# Side-chain edits in a minibinder against an Archaeoglobales DNA repair protein

The target was a DNA repair protein from Archaeoglobales, possibly a single domain of it.

Target sequence: MIFVDFREPERIVQKLKSFGLDVYVKHLELGDYLVKHSLYEVLVERKDANDFISSIVDGRLFRQCHFLSARYPLSILAVVGDLDEALENRDISRSAVIGAMVSIAIKNVQGQVVPLIFKNEEDFCLALKSIDARVSEGDLKILPRLKSHENPKVAMLTAIPGIGEKKAEKLLEHFGSIQRIANASISELKRVEGIGEKKAREIYRFFR

Starting minibinder, 76 residues: SEEAELTRLAIRVLAYEAANDQPRGERLVEEARSGDPDAIERLRRAASRVDPRYVARLSDAQVQRLARLMDDIYVN

In silico complex, binder last:
Amino acid sequence: MIFVDFREPERIVQKLKSFGLDVYVKHLELGDYLVKHSLYEVLVERKDANDFISSIVDGRLFRQCHFLSARYPLSILAVVGDLDEALENRDISRSAVIGAMVSIAIKNVQGQVVPLIFKNEEDFCLALKSIDARVSEGDLKILPRLKSHENPKVAMLTAIPGIGEKKAEKLLEHFGSIQRIANASISELKRVEGIGEKKAREIYRFFR
Amino acid sequence: SEEAELTRLAIRVLAYEAANDQPRGERLVEEARSGDPDAIERLRRAASRVDPRYVARLSDAQVQRLARLMDDIYVN
Repeated sequence: MIFVDFREPERIVQKLKSFGLDVYVKHLELGDYLVKHSLYEVLVERKDANDFISSIVDGRLFRQCHFLSARYPLSILAVVGDLDEALENRDISRSAVIGAMVSIAIKNVQGQVVPLIFKNEEDFCLALKSIDARVSEGDLKILPRLKSHENPKVAMLTAIPGIGEKKAEKLLEHFGSIQRIANASISELKRVEGIGEKKAREIYRFFR
Repeated sequence: SEEAELTRLAIRVLAYEAANDQPRGERLVEEARSGDPDAIERLRRAASRVDPRYVARLSDAQVQRLARLMDDIYVN
């Protein structure tokens, strides 16, 4: 599923839907697009080429990437547009712009931020489709950051999509161990308060 | 603390194995907990997929303790 920030262009939402993707528009606390399947998620920040160059010059880019890195283990900085045209009449060299992208990719220590360049909006939409496919297949080696909790069993269970601390605690209270949760049927999982068909299938799939 | 770091690693290895549909190595974890050198090395490889830098610093005794923590978290 792709969550799209409500401030993003409606034409992008419609293009993504035309690919047959599940798209949900909402307020995002961080980033412009959040691609999420099971325990995998990839955050995408979209910048047009002009704003990208301006953000390097004024230092905003590095602060923004630091925030992305602090919150997500993997984020994509999508630069959309003609970078050569954006450099026109600017007091910054191509070498400096390339160096900034390399620095963002290799110097963030908490989460990885990957700069990608797309010539136009159509290519960006194709990239989102490709990201969605890879996330849905689990073709990622980076796990999302697990939430801190005093109980390590609760912390592990919050890795399941849609399972917060309260639901994790209820699951443990009902089943007694992660092993019993992992071996439970969908029908047994649904007996827990707040666990419907969709969440029960998500938990079931997580351990299979 | 060392125990806290090993516990965090145990959680991440368990979550990684579940999420990536990895075959459960119940025998591997049990054998590594008991001190079998080949099982310890195989568990070290599995944990290295999750955190290669931290795992590279772990002794065989610490990997054996990791197996205990994984078992305690999952079973108990």

The site on the target combined nonpolar helical residues (including P152, M156, A159, I178, F206 and F207), polar neighbours such as K153 and Q179, and a loop carrying L143, P144 and L146. All structures and effects on binding were computational predictions, not measurements.

Each candidate was made from the parent, meaning the best design so far, and compared with it. Edited residues always belong to the binder, and their contact partners to the target.

Candidate 1 carried N20W+Y74N. N20 had hydrogen-bonded to target Y40, while Y74 lay against I178, Q179 and A182 and shared a backbone hydrogen bond with Q179. With these edits, the predicted hold on the target loosened. No reliable pose emerged. Losing the ring at 74 or crowding the loop at 20 could have been responsible.

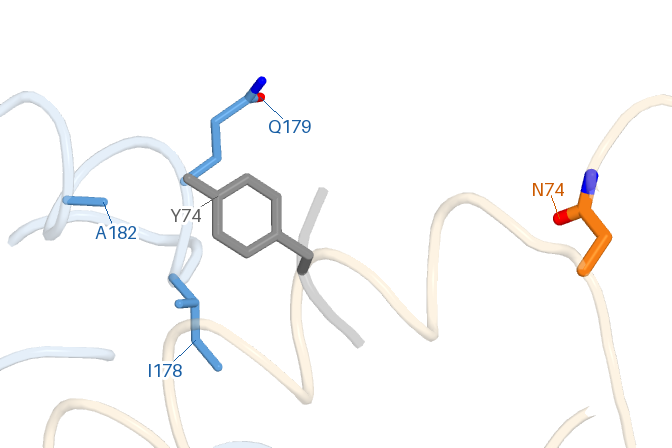
Y74N overlaid on the parent's pose, with the old side chain gray, the new one orange and target I178, Q179 and A182 blue. The close-ups each come from a single predicted structure, whose polar contacts are dashed; the text goes by what most predictions agree on, which may be fewer bonds.

Candidate 2 carried D72Y in helix 5, where the aspartate had only grazed target K153. With tyrosine in place, the modelled binder appeared to underperform the parent. Its placement was uncertain, but the acid may have offered a useful attraction to the lysine.

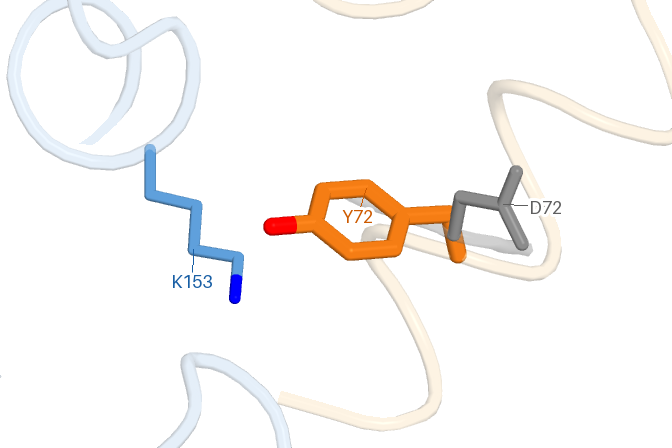
D72Y overlaid on the parent's pose, beside target K153.

Candidate 3 carried D21H+N76Y, both in loops. D21 had rested on target R208, and N76 had made a backbone hydrogen bond to K153. The computed verdict was a loss. No dependable pose was available to explain it, although removing an acid near an arginine was one possible cost.

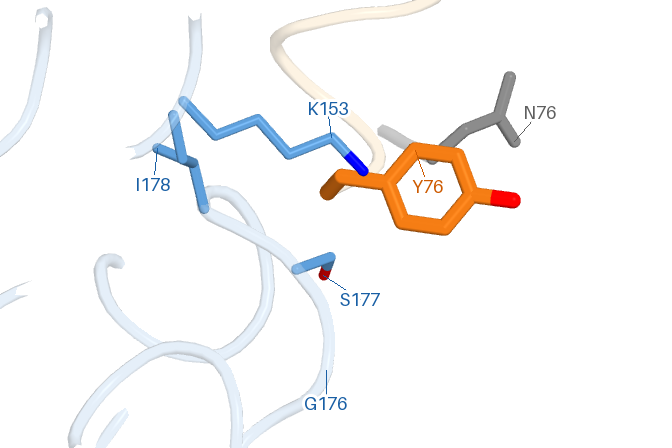
N76Y overlaid on the parent's pose, with target K153, G176, S177 and I178.

Candidate 4 carried A18L+V75F. A18 in helix 1 had touched target F206 and F207, while V75 in helix 5 scarcely reached S177 and Q179. Versus the parent, this variant was predicted to be much the stronger binder, and it became the parent. F75 settled against Q179, but L18 had no stable partner. The pose shifted: binder Y16 reached target P144 and L146, binder A19 met target F207, and binder T7 left target P152. The larger side chains may have reseated the binder, though neither edit could be credited alone.

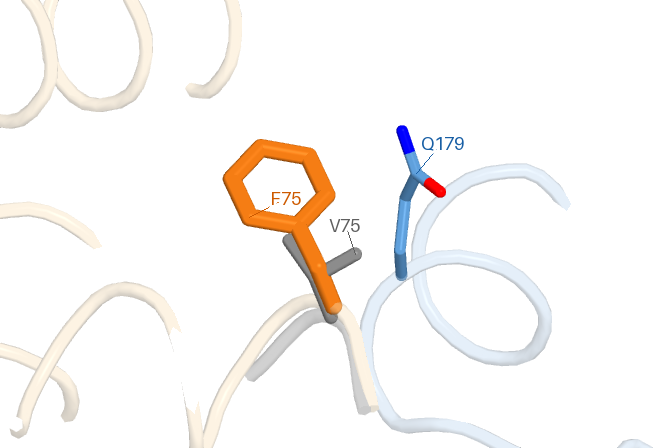
V75F beside target Q179, with the earlier binder overlaid on the new pose.

Candidate 5 carried Y74K, replacing the ring that covered target I178, Q179 and A182. The edit was predicted to disfavor complex formation strongly, and the binder could not be placed with confidence. A flexible, charged lysine was probably a poor cover for this partly nonpolar patch.

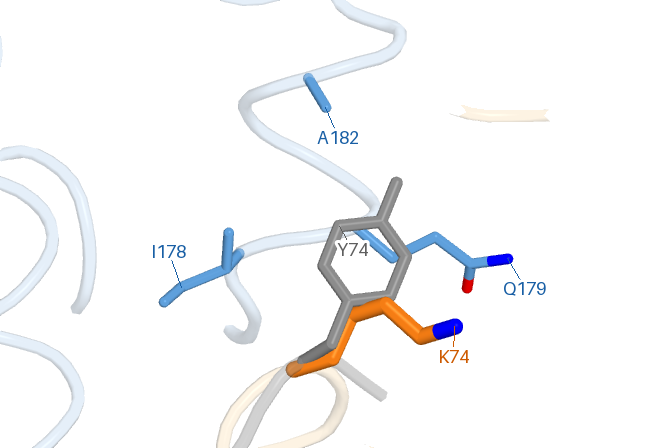
Y74K overlaid on the parent's pose, with target I178, Q179 and A182.

Candidate 6 carried R12Y in helix 1, where arginine had skimmed the target loop from L143 to L146. The edit was expected to raise affinity and was carried forward. In a shifted pose, Y12 lay against L143 and L146 and hydrogen-bonded to the L146 backbone. An uncharged, largely nonpolar side chain probably suited these leucines better, especially beside the target's positive R145.

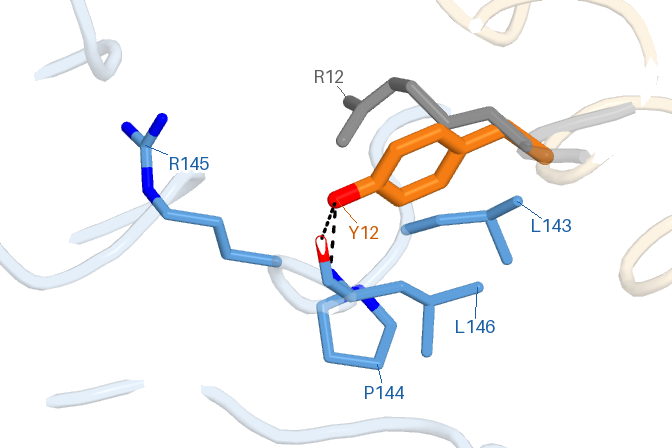
R12Y with target L143, P144, R145 and L146, the earlier binder overlaid on the new pose.

Candidate 7 carried N20L+I73D. N20 had brushed target F206, F207 and R208, and I73 in helix 5 had pressed against P152 and K153. With these edits, the predicted hold loosened sharply, leaving no trustworthy pose. Burying a carboxylate against proline was a plausible penalty, although the loop edit may also have contributed.

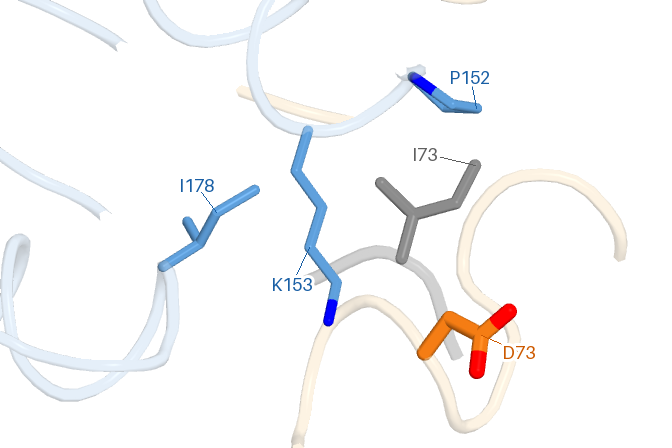
I73D with target P152, K153 and I178.

Candidate 8 carried I11A+Q22N. I11 in helix 1 had spanned target P152, A155 and M156, and Q22 in helix 2 had touched A182 and F207. With both in place, the modelled binder appeared to fall short of the parent. A11 kept only P152, and N22 hydrogen-bonded to the F207 backbone. The pose moved and binder T7 regained target P152, but shortening both side chains probably sacrificed too much packing.

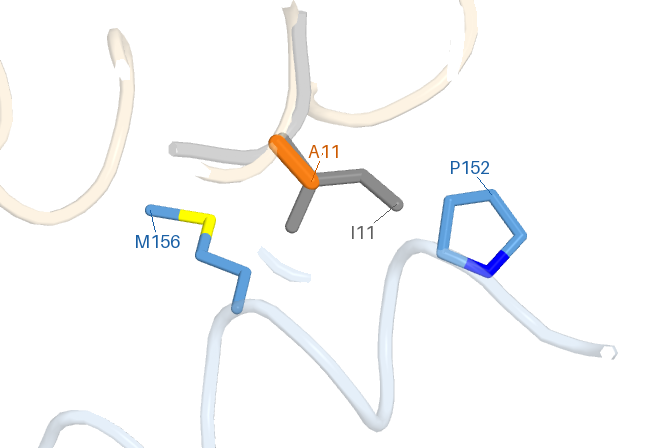
I11A with target P152 and M156, the earlier binder overlaid on the new pose.

Candidate 9 carried Y12F+I73F. Y12 had engaged target L143 and L146, and I73 had engaged P152 and K153. The prediction came back as a loss. F12 touched R145 and L146 but lacked the hydroxyl for a hydrogen bond, and F73 kept only P152. Binder I11 also lost target A155. Contacts gained by binder Y16, L18 and A19 apparently did not compensate.

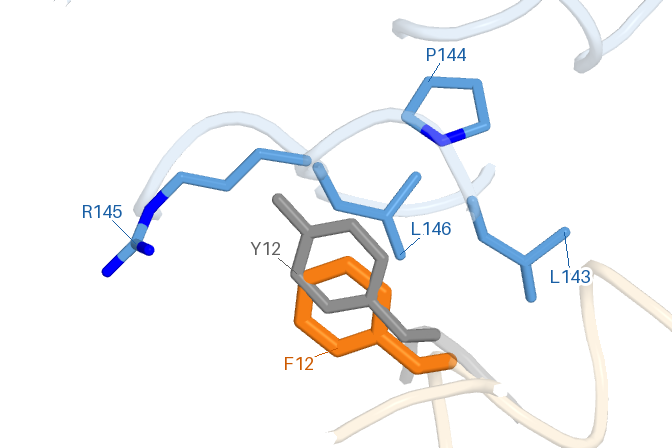
Y12F with target L143, P144, R145 and L146.

Candidate 10 carried A15V+E41A. A15 in helix 1 had touched target M156, while E41 in helix 3 had no lasting contact. Versus the parent, this variant was predicted to be the stronger binder, and both edits were kept. V15 reached A159 as well as M156, and A41 stayed off the interface. Binder T7 met target P152, and binder I11 traded target A155 for L146. Fuller packing by valine was the likelier explanation, though the edits were not separated.

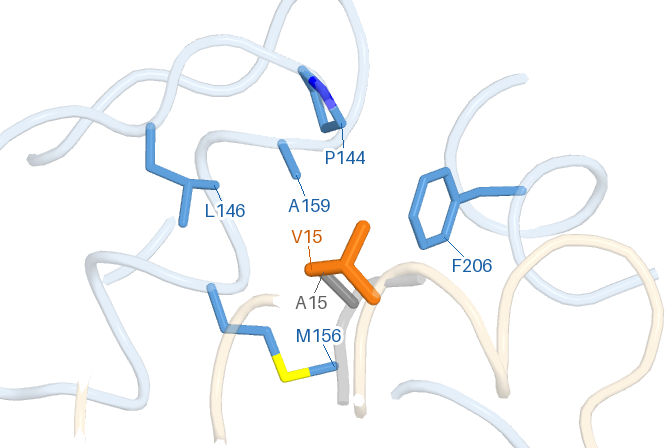
A15V with target P144, L146, M156, A159 and F206.

Candidate 11 carried N76Y alone, at the terminal residue that made a backbone hydrogen bond to target K153. By the prediction, it likely disfavored complex formation. Y76 kept that bond and added no partner, so the contacts did not explain the decline.

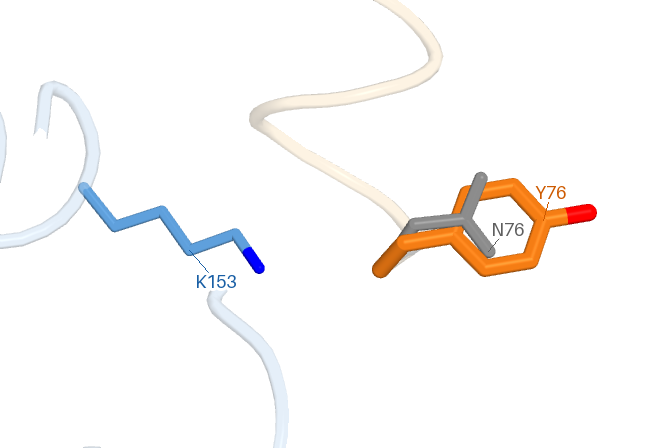
N76Y beside target K153.

Candidate 12 carried Y74I+N76E. Y74 had covered target I178 and Q179, and both old residues had made backbone hydrogen bonds. The pair was expected to lower affinity greatly. Those bonds survived, and I74 added one to I178, but it packed only against Q179. Binder L18 and N20 lost their contacts with target F207 and F206, respectively. Backbone bonding seemingly could not replace the ring, although the new acid may have shared the blame.

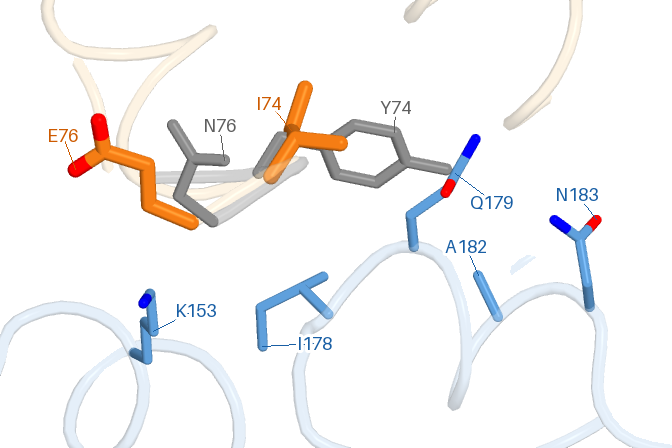
Y74I+N76E with target K153, I178, Q179, A182 and N183.

Candidate 13 carried L14V+N20T. L14 in helix 1 had rested on target M156, and N20 had paired backbones with F206. With these edits, the computed hold became far looser. V14 still touched M156, but T20 disengaged. Binder V15 lost target A159, and target F207 lost both its packing with binder L18 and its backbone bond to binder Q22. Either side chain, branching close to the backbone, may have disturbed this region's fit.

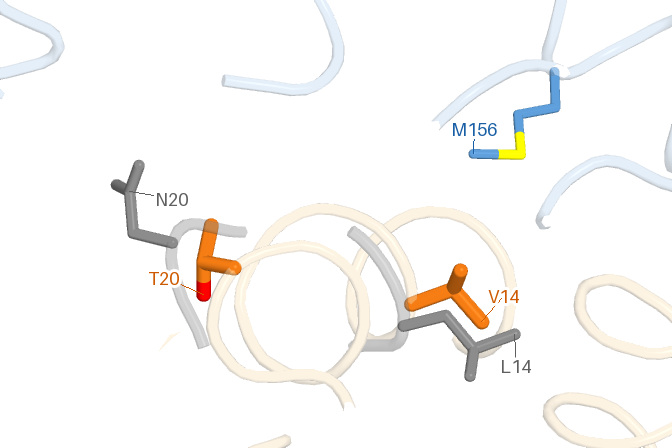
L14V+N20T with target M156, the earlier binder overlaid on the new pose.

Candidate 14 carried I11F+Y12F. I11 had touched target L146, P152 and M156, while Y12 lay on L143 and L146 and by now hydrogen-bonded to the P144 backbone. With both phenylalanines in place, the modelled binder appeared to underperform the parent badly. F11 contacted M156 and F206, and F12 packed more widely but lost the hydrogen bond. Binder T7, V15 and L18 each lost a contact, suggesting that extra bulk at 11 unsettled helix 1.

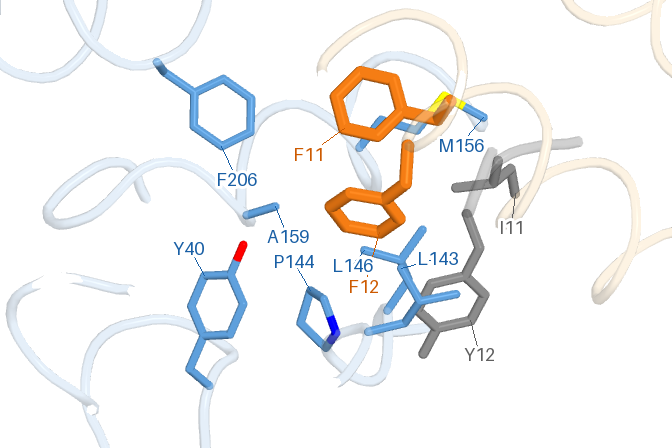
I11F+Y12F with target Y40, L143, P144, L146, M156, A159 and F206.

Candidate 15 carried Y12R+F75V, restoring two starting residues. Y12 had engaged the target's leucine-bearing loop, and F75 had rested on Q179. The computed verdict was a loss. R12 retained only L146, and V75 hardly reached S177 and Q179. Binder Q22 and E26 gained hydrogen bonds to target N183, which apparently did not repay the lost packing.

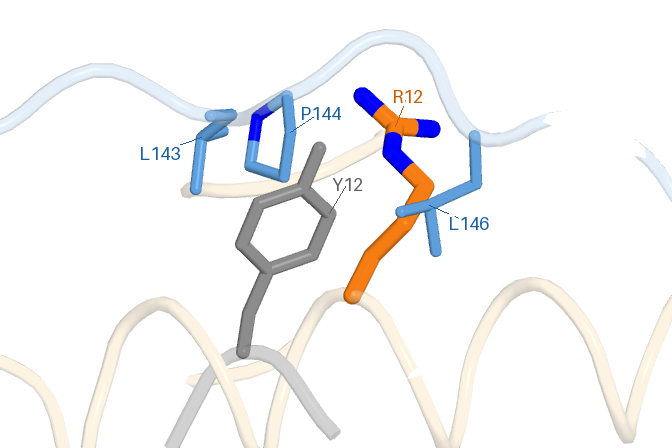
Y12R with target L143, P144 and L146.

Candidate 16 carried Y12I+R53L. Y12 had contacted target L143, P144 and L146, and R53 in helix 4 had grazed V109. Versus the parent, this variant was predicted to bind about equally well, and the parent was retained. I12 touched only L146, and L53 had no stable partner. Binder Q22 and Y74 gained target A182, and Q22 also bonded to target N183. Nonpolar character at 12 may thus have mattered more than the hydroxyl, unless the other changes masked a cost.

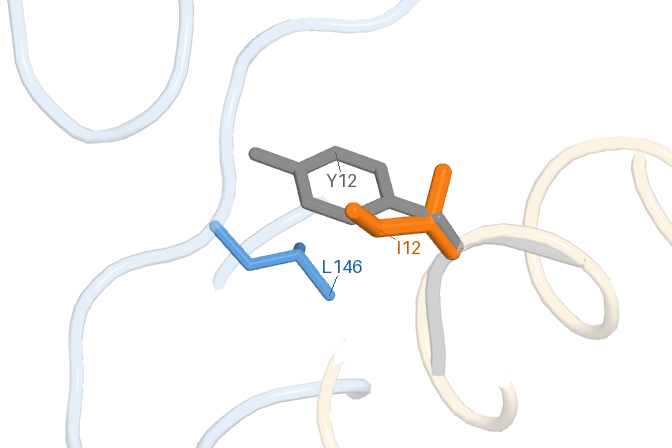
Y12I beside target L146, with the earlier binder overlaid on the new pose.

Candidate 17 carried V15A+E26L. V15 had sat against target M156 and A159, while E26 in helix 2 lightly touched Q179 and N183. In the prediction, the pair likely disfavored complex formation. A15 made only glancing contact, and L26 had no steady partner. Binder I11 and Y16 gained packing, but binder L18, N20 and Q22 lost interactions with target F206 and F207. This was consistent with valine filling useful space, without isolating its effect.

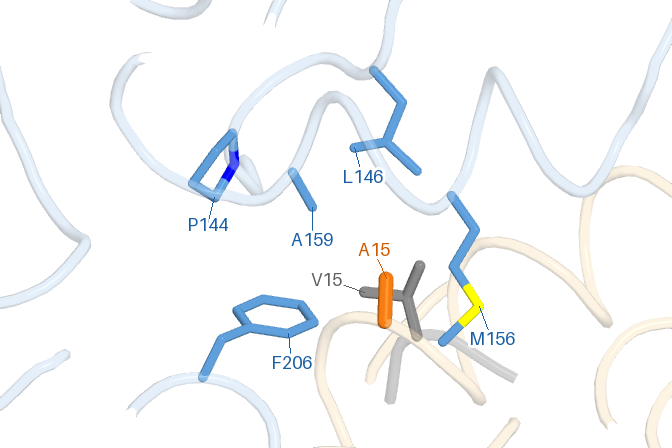
V15A with target P144, L146, M156, A159 and F206.

The best design overall was candidate 10, which carried R12Y+A15V+A18L+E41A+V75F. It was predicted to bind far better than the start, with a confidently modelled interface.

Final sequence: SEEAELTRLAIYVLVYELANDQPRGERLVEEARSGDPDAIARLRRAASRVDPRYVARLSDAQVQRLARLMDDIYFN

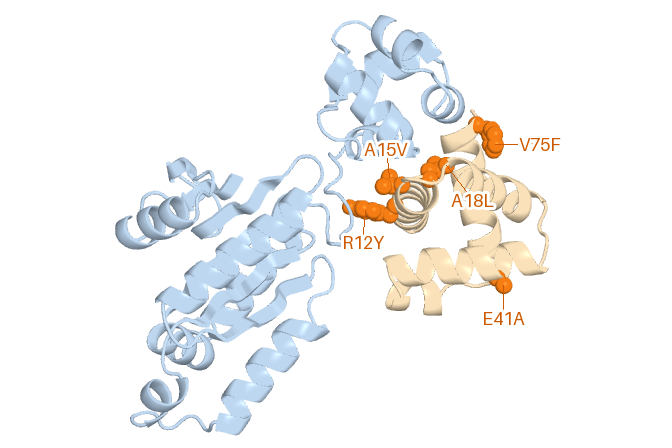
The final complex, with the target pale blue, the binder pale orange and side chains that differ from the start as orange spheres.

The predictions favored a nonpolar face on binder helix 1, sized to fit the surface around target P152, M156 and A159. That meant isoleucine at 11, leucine at 14 and valine at 15, flanked by binder T7 on target P152 and binder L18 on target F207. Position 12 did better with tyrosine than arginine against target L143 and L146, and isoleucine appeared tolerable there. Just beyond this helix, binder N20 and Q22 made backbone hydrogen bonds to target F206 and F207.

At the binder's other end, the predictions favored isoleucine at 73 against target P152 and K153, tyrosine at 74 across I178 and Q179, and phenylalanine at 75 on Q179. Single edits argued against lysine at 74 and tyrosine at 72 or 76. Paired edits argued, less directly, against shrinking or enlarging 11, shortening 14 or 15, replacing N20, putting an acid or a ring at 73, and other ringless residues at 74. Across the series, well-fitted nonpolar packing with intact backbone bonds was favored over added bulk alone.